# Reading edits to a nanobody against a Rickettsia penicillin-binding protein

The target is a penicillin-binding protein family member from Rickettsia, possibly a single domain of it.

Target sequence: MINWYHQKPKITHPLKNSIYSIKNSDNIILNAIGDNKTNNIFWFVNNELIAVAKPNEAVKWKAKIGEFVIRAINDSGQSDSVKIYIKY

Starting nanobody, numbered sequentially rather than by an antibody scheme: QVQLVESGGGLVQPGGSLRLSCAASGFTSSIDIMAWFRQAPGKEREGVSWLVLSLGKTTYVDSVKDRFTISRHNANNTVYLQMNMLKPEDTAIYYCAALDYSGIRLSDDTEWYWGQGTQVTVSS

A model of the two together, with the target as the first chain:
Amino acid sequence: MINWYHQKPKITHPLKNSIYSIKNSDNIILNAIGDNKTNNIFWFVNNELIAVAKPNEAVKWKAKIGEFVIRAINDSGQSDSVKIYIKY
Amino acid sequence: QVQLVESGGGLVQPGGSLRLSCAASGFTSSIDIMAWFRQAPGKEREGVSWLVLSLGKTTYVDSVKDRFTISRHNANNTVYLQMNMLKPEDTAIYYCAALDYSGIRLSDDTEWYWGQGTQVTVSS
């Protein structure tokens, strides 16, 4: 068993339960922070892997109408998630 | 049954090269990420390289960047780690790992599946 001392990622954007208008948003900015031992943030939207980035490196995700769970997973499999809503 | 099987470890001189292989089997859905980690005696296991299979994207820790290359076989779930310009500090047990998050199995946190490891020793 690996003895890892990692903090789970924290999504800083989007904020949980945010509501966006598709008319005003072409892209949603995704950002998360992690500890100094984190090399990657793996980004999922509704269980689809869409990007890999470094901690505190913003990712653009093309907005679609609907409800979405945005999830950030770090190197060790710890995660944070937020739900957002995109409408007309 | 999920299995990850590493091969290709061994003894090599400084400046030399080795290629590690990892064959994955038993996954019921697509693997999202395959990766290499390593652990030297008395040290914490550390990540080395990641391949995001759906995106074809690779990442590396700084200490191996431009020396190591992660790649995949075209037809199956086999991943390689080409290690060039090897240094004594690369001596470690190298572990293959896989993440299958999109398989919808999960509690909030996800665990890597791990191989048994293969020893790489860089010494004159």

Nothing here was measured: every structure and every effect on binding is a model's prediction.

## 1. Tyr101Phe

How is the Tyr101Phe variant predicted to fare against the baseline, here the starting nanobody?

Far worse, so the baseline stays. In the binder's CDR3, Tyr101 rests against the target's Phe44, Asn47, Arg71 and Ile73 and hydrogen-bonds to Asn47 and Arg71. Phenylalanine keeps the packing but loses those bonds, and the binder's Asp108 loses its backbone bond to target Ser79. A ring in this partly polar site probably needs a hydroxyl to anchor it.

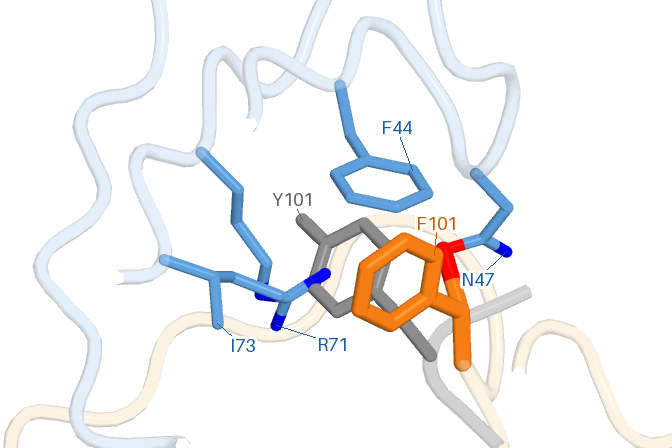
Tyr101Phe beside target Phe44, Asn47, Arg71 and Ile73, with the old binder laid onto the new pose (old side chain gray, new orange, target blue). Dashes in these pictures mark polar contacts in a single prediction; only those that persist from model to model count as bonds in the text.

## 2. Trp112Ala

Is Trp112Ala modelled as a stronger binder than the baseline, or a weaker one?

A much weaker one, and it is dropped. Trp112 in CDR3 lies against the target's Asp75 and Ser76 and hydrogen-bonds to the Asp75 backbone. With alanine, the model cannot place the binder reliably. A methyl group offers neither a broad face nor a hydrogen-bond donor, so the indole probably anchors the binder to this loop.

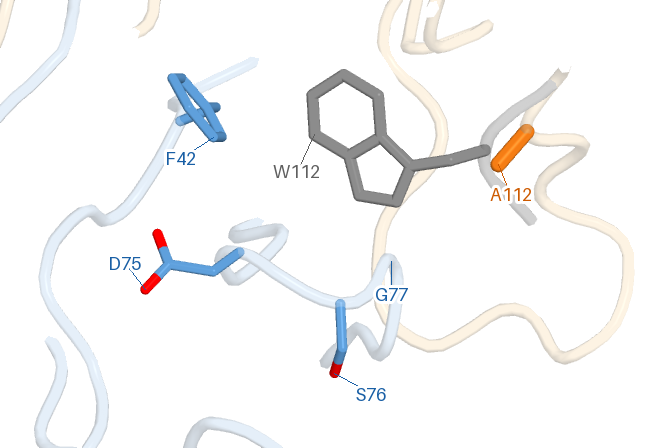
Trp112Ala laid onto the earlier pose, near target Phe42, Asp75, Ser76 and Gly77.

## 3. Ile33Lys/Thr110Tyr

Should someone ordering Ile33Lys/Thr110Tyr expect better or worse binding than the baseline's?

Far worse, by prediction, so neither edit is kept. Ile33 in CDR1 touches the target's Phe42, while Thr110 in CDR3 pairs backbone to backbone with target Gly77. The candidate has no dependable pose. A charge beside a hydrophobic ring or a bulky group beside the backbone pairing could each be responsible.

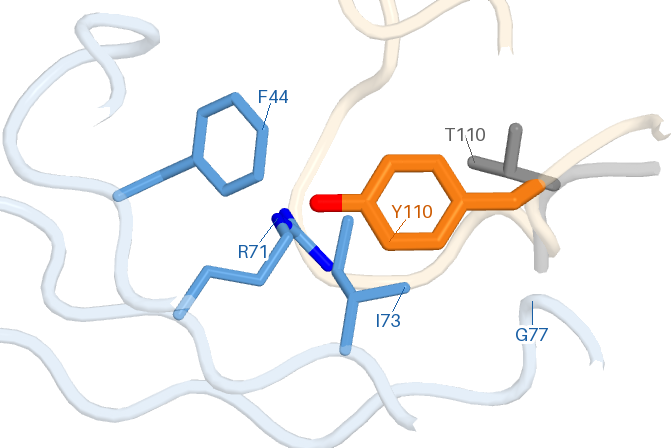
Thr110Tyr laid onto the earlier pose, near target Phe44, Arg71, Ile73 and Gly77.

## 4. Leu55Tyr/Tyr101Phe

What does Leu55Tyr/Tyr101Phe do to predicted affinity?

It reduces it sharply, and the baseline stands. Position 55 in CDR2 trades contact with the target's Ala51 for a hydrogen bond to the backbone of target Leu49. Phe101 again lacks the bonds to target Asn47 and Arg71. Since Tyr101Phe alone also does badly, this shows only that Tyr55 fails to rescue it.

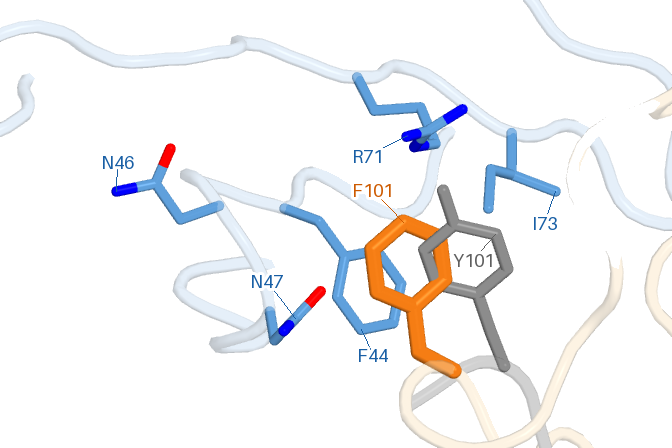
Tyr101Phe with target Phe44, Asn46, Asn47, Arg71 and Ile73.

## 5. Ser102Pro/Thr110Ser

Which word fits the predicted binding of Ser102Pro/Thr110Ser: stronger or weaker?

Weaker, and the pair is discarded. In CDR3, position 102 loses its faint contact with the target's Asn47, and position 110 loses its backbone pairing with target Gly77. Proline restricts the backbone, while serine lacks the branching that favors an extended chain, so either might unsettle the loop.

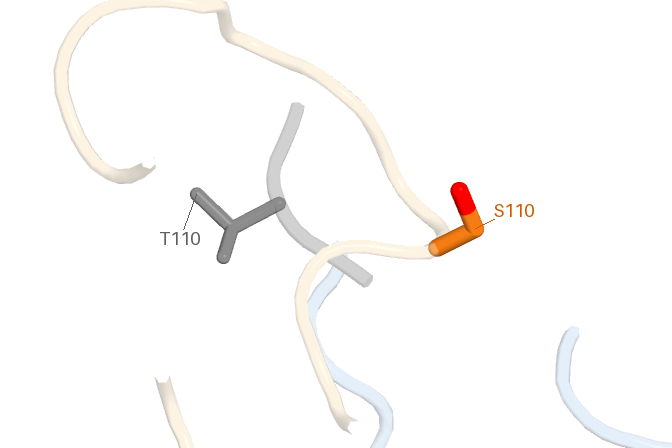
Thr110Ser, with the old binder laid onto the new pose and no target residue close enough to draw.

## 6. Ile33Val/Leu55Asn

How does Ile33Val/Leu55Asn fare in the model?

Far worse than the baseline, which remains. The binder's Val33 still reaches target Phe42, but Asn55 gives up leucine's contact with target Ala51, and Tyr101 loses its bond to target Asn47. A polar amide plausibly suits this hydrophobic strand poorly, though the shorter side chain at 33 may contribute.

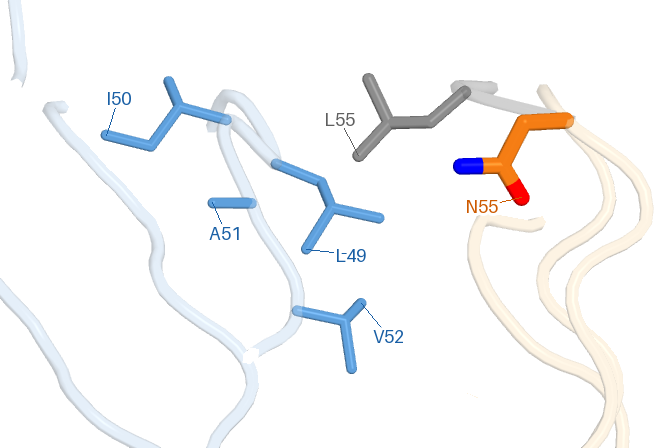
Leu55Asn beside target Leu49, Ile50, Ala51 and Val52.

## 7. Val52Ala

Which better describes Val52Ala: a predicted gain in binding, or a loss?

A gain, and this candidate becomes the baseline. The binder's Val52, in CDR2, sits against the target's Phe42, Leu49 and Val52, whereas alanine only grazes the latter two. The binder's Tyr101 also loses its bond to target Asn47. These contacts do not explain the improvement, although relief of crowding is possible.

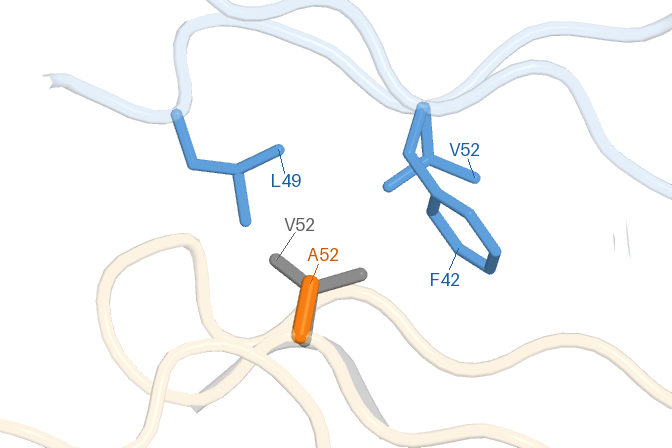
The binder's Val52Ala facing target Phe42, Leu49 and Val52.

## 8. Ser107Pro

If Ser107Pro were ordered, would it be expected to bind better or worse than the baseline?

Neither; it is about the same and is not adopted. Ser107 in CDR3 has no consistent contact with the target, while proline's backbone accepts a hydrogen bond from target Arg71. The loop appears to tolerate the stiffer residue without profiting from the bond.

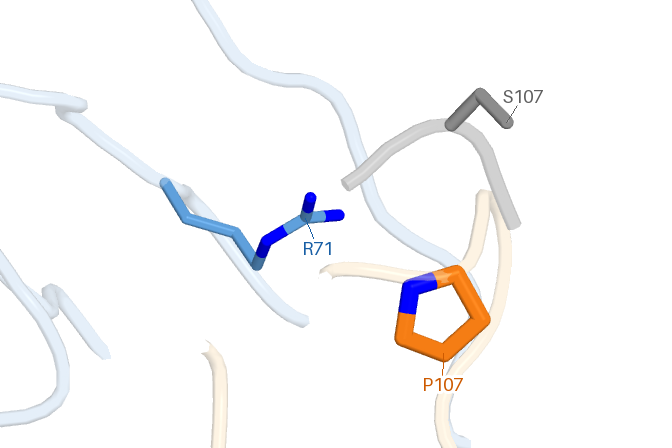
Ser107Pro near target Arg71, with the old binder laid onto the new pose.

## 9. Ala52Gly/Ile104Leu

What happens to computed affinity with Ala52Gly/Ile104Leu?

It falls steeply, so the baseline keeps Ala52 and Ile104. The alanine lightly touches the target's Leu49 and Val52, and Ile104 in CDR3 leans on target Arg71 and Ile73. After the edits, no trustworthy pose emerges. Glycine may loosen CDR2, or leucine's different branching may fit badly; the pair cannot tell us which.

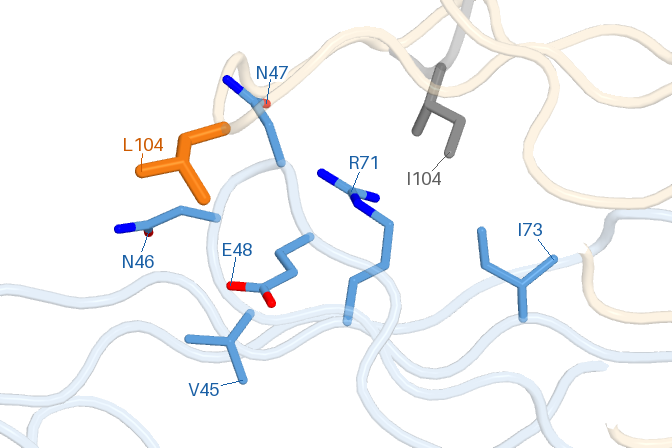
Ile104Leu laid onto the earlier pose, near target Asn47, Arg71 and Ile73.

## 10. Trp50His/Ser54Arg

Stronger or weaker: what is the prediction for Trp50His/Ser54Arg?

Much weaker, and both CDR2 edits are dropped. Trp50 spans the target's Asn39, Asn40, Phe42 and Asp75, but histidine reaches only Phe42. Arg54, replacing a serine that brushes target Leu49, gains a salt bridge to target Glu48 and a bond to the Leu49 backbone. The binder's Thr59 loses its bond to target Asn40. The new polar contacts probably cannot repay the lost coverage, though neither edit is tested alone.

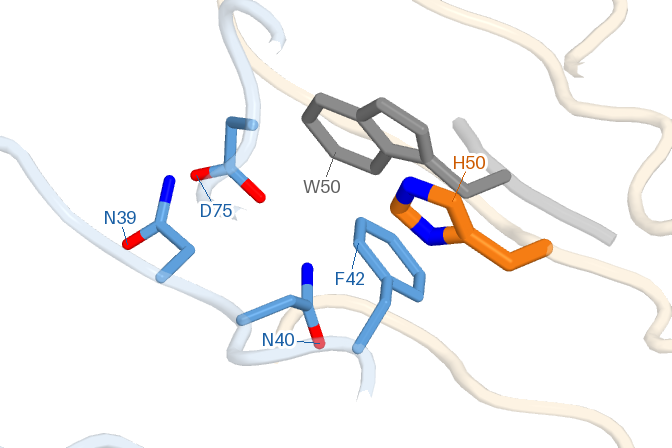
Trp50His with target Asn39, Asn40, Phe42 and Asp75.

## 11. Leu106Arg/Thr110Ser

How does Leu106Arg/Thr110Ser compare with the baseline in predicted binding?

About equally, so nothing changes. In CDR3, Leu106 only skims the target's Arg71 and Ser81, and arginine finds no lasting partner. Ser110 loses the backbone pairing with target Gly77, staying loosely near it and Ser76. That pairing therefore seems dispensable in this candidate.

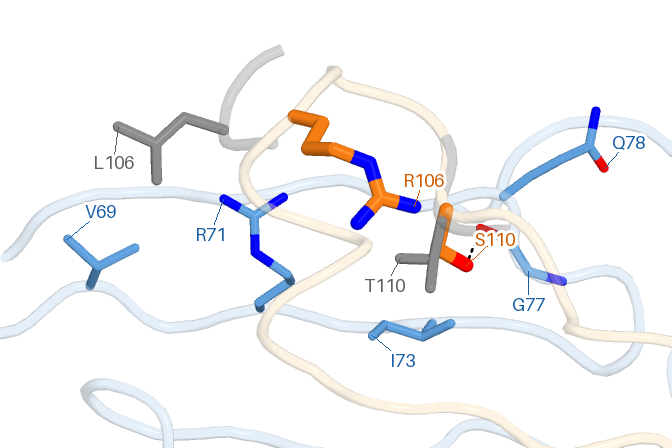
Leu106Arg/Thr110Ser near target Val69, Arg71, Ile73, Gly77 and Gln78.

## 12. Tyr101Val/Thr110Val

Does the model make Tyr101Val/Thr110Val a stronger binder or a weaker one?

A stronger one, and both edits enter the baseline. By now the binder's Tyr101 bonds to the backbone of target Asn46; valine gives that up but stays against target Phe44 and Asn47. Val110 retains the Gly77 backbone pairing and adds contact with target Ile73, while the binder's Leu106 reaches target Val69.

Valine has threonine's shape with a methyl in place of the hydroxyl, which plausibly suits Ile73. Neither edit can be credited alone, but position 101 evidently does not always need a ring or a hydroxyl.

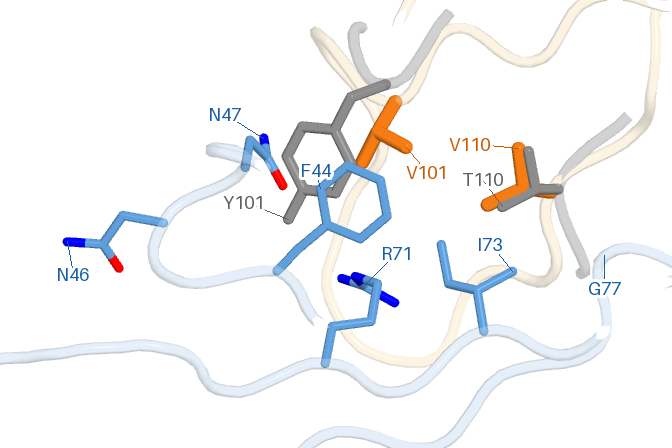
Tyr101Val/Thr110Val with target Phe44, Asn47, Ile73 and Gly77.

## 13. Ser30Thr

Would an order for Ser30Thr be expected to yield a better or a worse binder than the baseline?

Neither; it is about the same, and serine stays. Neither residue at this CDR1 position holds a contact with the target, so an extra methyl probably has little to act on. A new backbone bond from the binder's Val101 to target Asn47 brings no clear benefit.

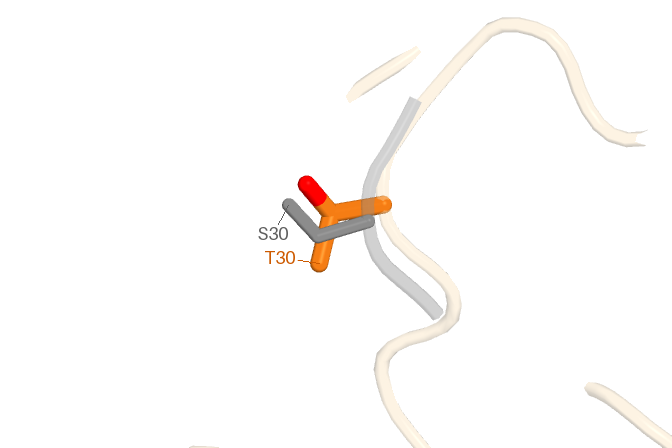
Ser30Thr, with no target residue close enough to draw.

## 14. Ser107Pro

What does Ser107Pro do to predicted affinity in the current baseline?

It leaves it about where it was, and is again set aside. Serine now brushes the target's Arg71, and proline brushes both Arg71 and Ser79. The binder's Arg105 loses its backbone bond to that arginine. Similar results in both backgrounds suggest that position 107 accommodates proline but gains little from it.

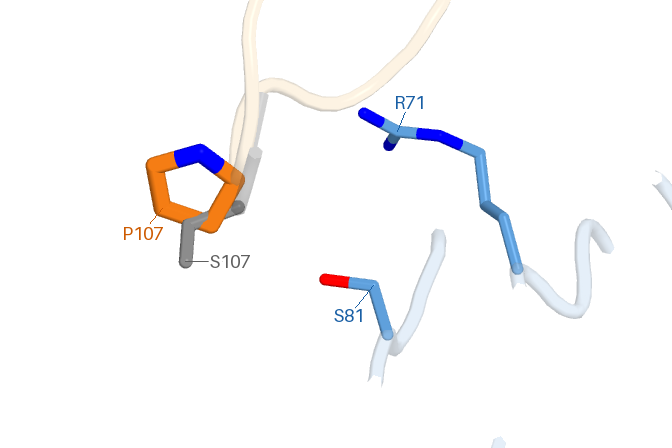
Ser107Pro beside target Arg71 and Ser81.

## 15. Ile33Tyr/Ser107Asp

Is the modelled binding of Ile33Tyr/Ser107Asp stronger or weaker?

Far weaker, so the baseline holds. The binder's Ile33 contacts target Phe42 and its Ser107 lies lightly against target Arg71, but the candidate cannot be positioned with any certainty. Tyrosine may be too large for the space at Phe42, although the added negative charge in CDR3 cannot be cleared of blame.

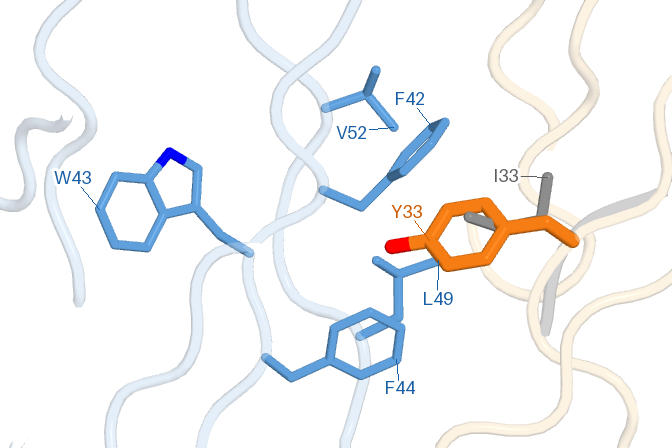
Ile33Tyr laid onto the earlier pose, near target Phe42, Phe44, Leu49 and Val52.

## 16. Ile33Ala/Ile104Phe

Briefly, how is Ile33Ala/Ile104Phe predicted to fare?

Worse than the baseline, and it is not kept. The binder's Ala33 still meets target Phe42, which Trp112 now touches too. Phe104 only grazes target Arg71, where isoleucine grazes Asn47 as well. These small shifts do not clearly explain the drop, though alanine offers Phe42 less hydrophobic surface.

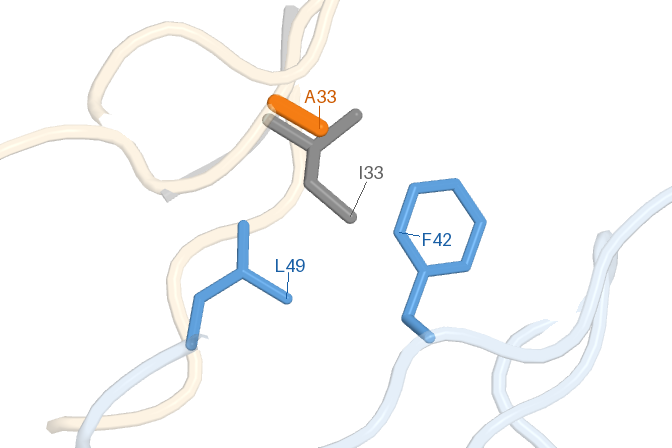
Ile33Ala beside target Phe42 and Leu49.

## 17. Lys57Arg

Which describes Lys57Arg in the model: a stronger binder or a weaker one?

Neither; it is roughly equivalent, and lysine remains. Lys57 in CDR2 lies against the target's Val52. Arginine preserves that contact and adds a hydrogen bond to the same residue's backbone. An exposed bond competes with water, which may be why it adds so little.

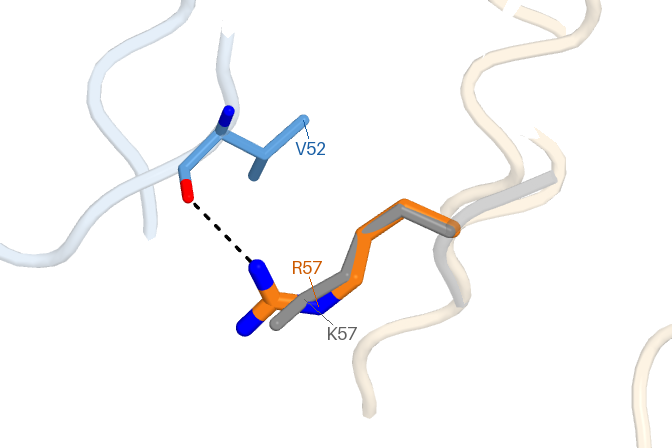
Lys57Arg beside target Val52.

## 18. Leu106Asn

For someone weighing an order, is Leu106Asn predicted to bind better or worse than the baseline?

About the same, so leucine is retained. The binder's position 106 exchanges contact with target Val69 for a backbone bond to target Arg71, while its neighbor Arg105 loses such a bond. The changes may roughly cancel, and the site appears to accept polar and nonpolar side chains alike.

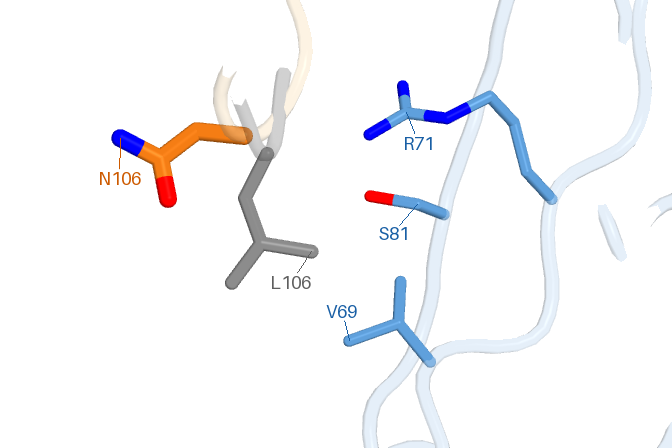
Leu106Asn with target Val69, Arg71 and Ser81.

## 19. Leu99Met/Ser102Arg

What does Leu99Met/Ser102Arg do to computed affinity?

It raises it, and both CDR3 edits are carried forward. Leu99 hardly reaches the target's Ile73, whereas the longer, flexible methionine settles against it. Arg102 turns serine's glancing contact with target Asn47 into a hydrogen bond to its backbone. The binder's Arg105 and Leu106 lose their contacts with target Arg71 and Val69, respectively. Greater reach may help at both edited sites, but their contributions cannot be separated.

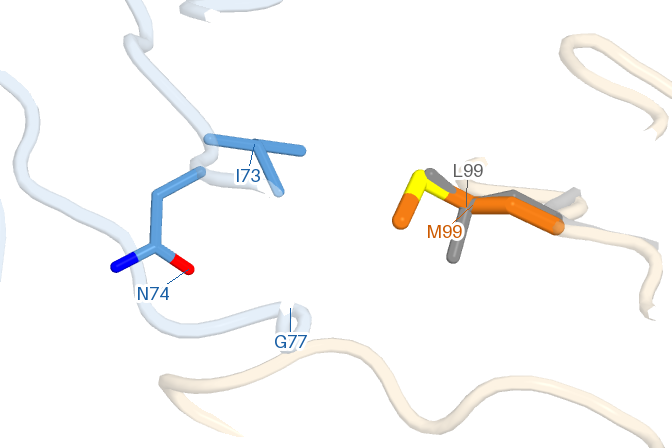
Leu99Met near target Ile73, Asn74 and Gly77.

## What the predictions favor

The best design carries Val52Ala/Leu99Met/Tyr101Val/Ser102Arg/Thr110Val. It has a confidently modelled interface and is predicted to bind far better than the starting nanobody.

Final sequence: QVQLVESGGGLVQPGGSLRLSCAASGFTSSIDIMAWFRQAPGKEREGVSWLALSLGKTTYVDSVKDRFTISRHNANNTVYLQMNMLKPEDTAIYYCAAMDVRGIRLSDDVEWYWGQGTQVTVSS

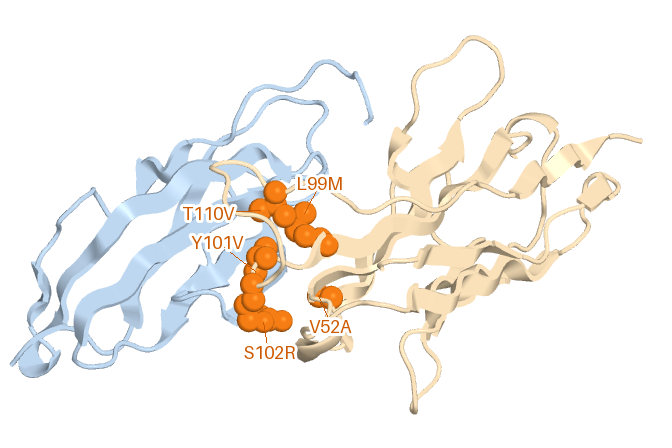
The final complex, with the target pale blue, the binder pale orange and the side chains that differ from the start as orange spheres.

The predictions favor tryptophan at binder positions 50 and 112, covering the target's Asn39, Asn40, Phe42, Asp75 and Ser76. The evidence is most direct for Trp112, which is edited alone. Along the target's hydrophobic strands, they favor aliphatic side chains: Ile33 against Phe42 and Leu49, Leu55 against Leu49 through Ala51, and a small alanine at binder position 52.

In CDR3, the favored design places Met99 against target Ile73, Val101 against target Phe44 and Arg102 within bonding reach of the target's Asn47 backbone. Its Asp108, Asp109 and Val110 form bonds involving backbone atoms with target Arg71, Ser79 and Gly77. The edits at 99, 101, 102 and 110 are supported only as pairs. Binder positions 30, 57, 106 and 107 tolerate some substitution with little predicted change.

The predictions argue against shrinking either tryptophan and against phenylalanine at 101. They also counsel caution over replacing Ile33, Leu55 or Ile104, or putting glycine at 52, proline at 102 or tyrosine at 110, though each appears only alongside another edit. For this target, they favor well-fitted hydrophobic side chains supported by backbone hydrogen bonds, and an extra polar contact is not enough by itself.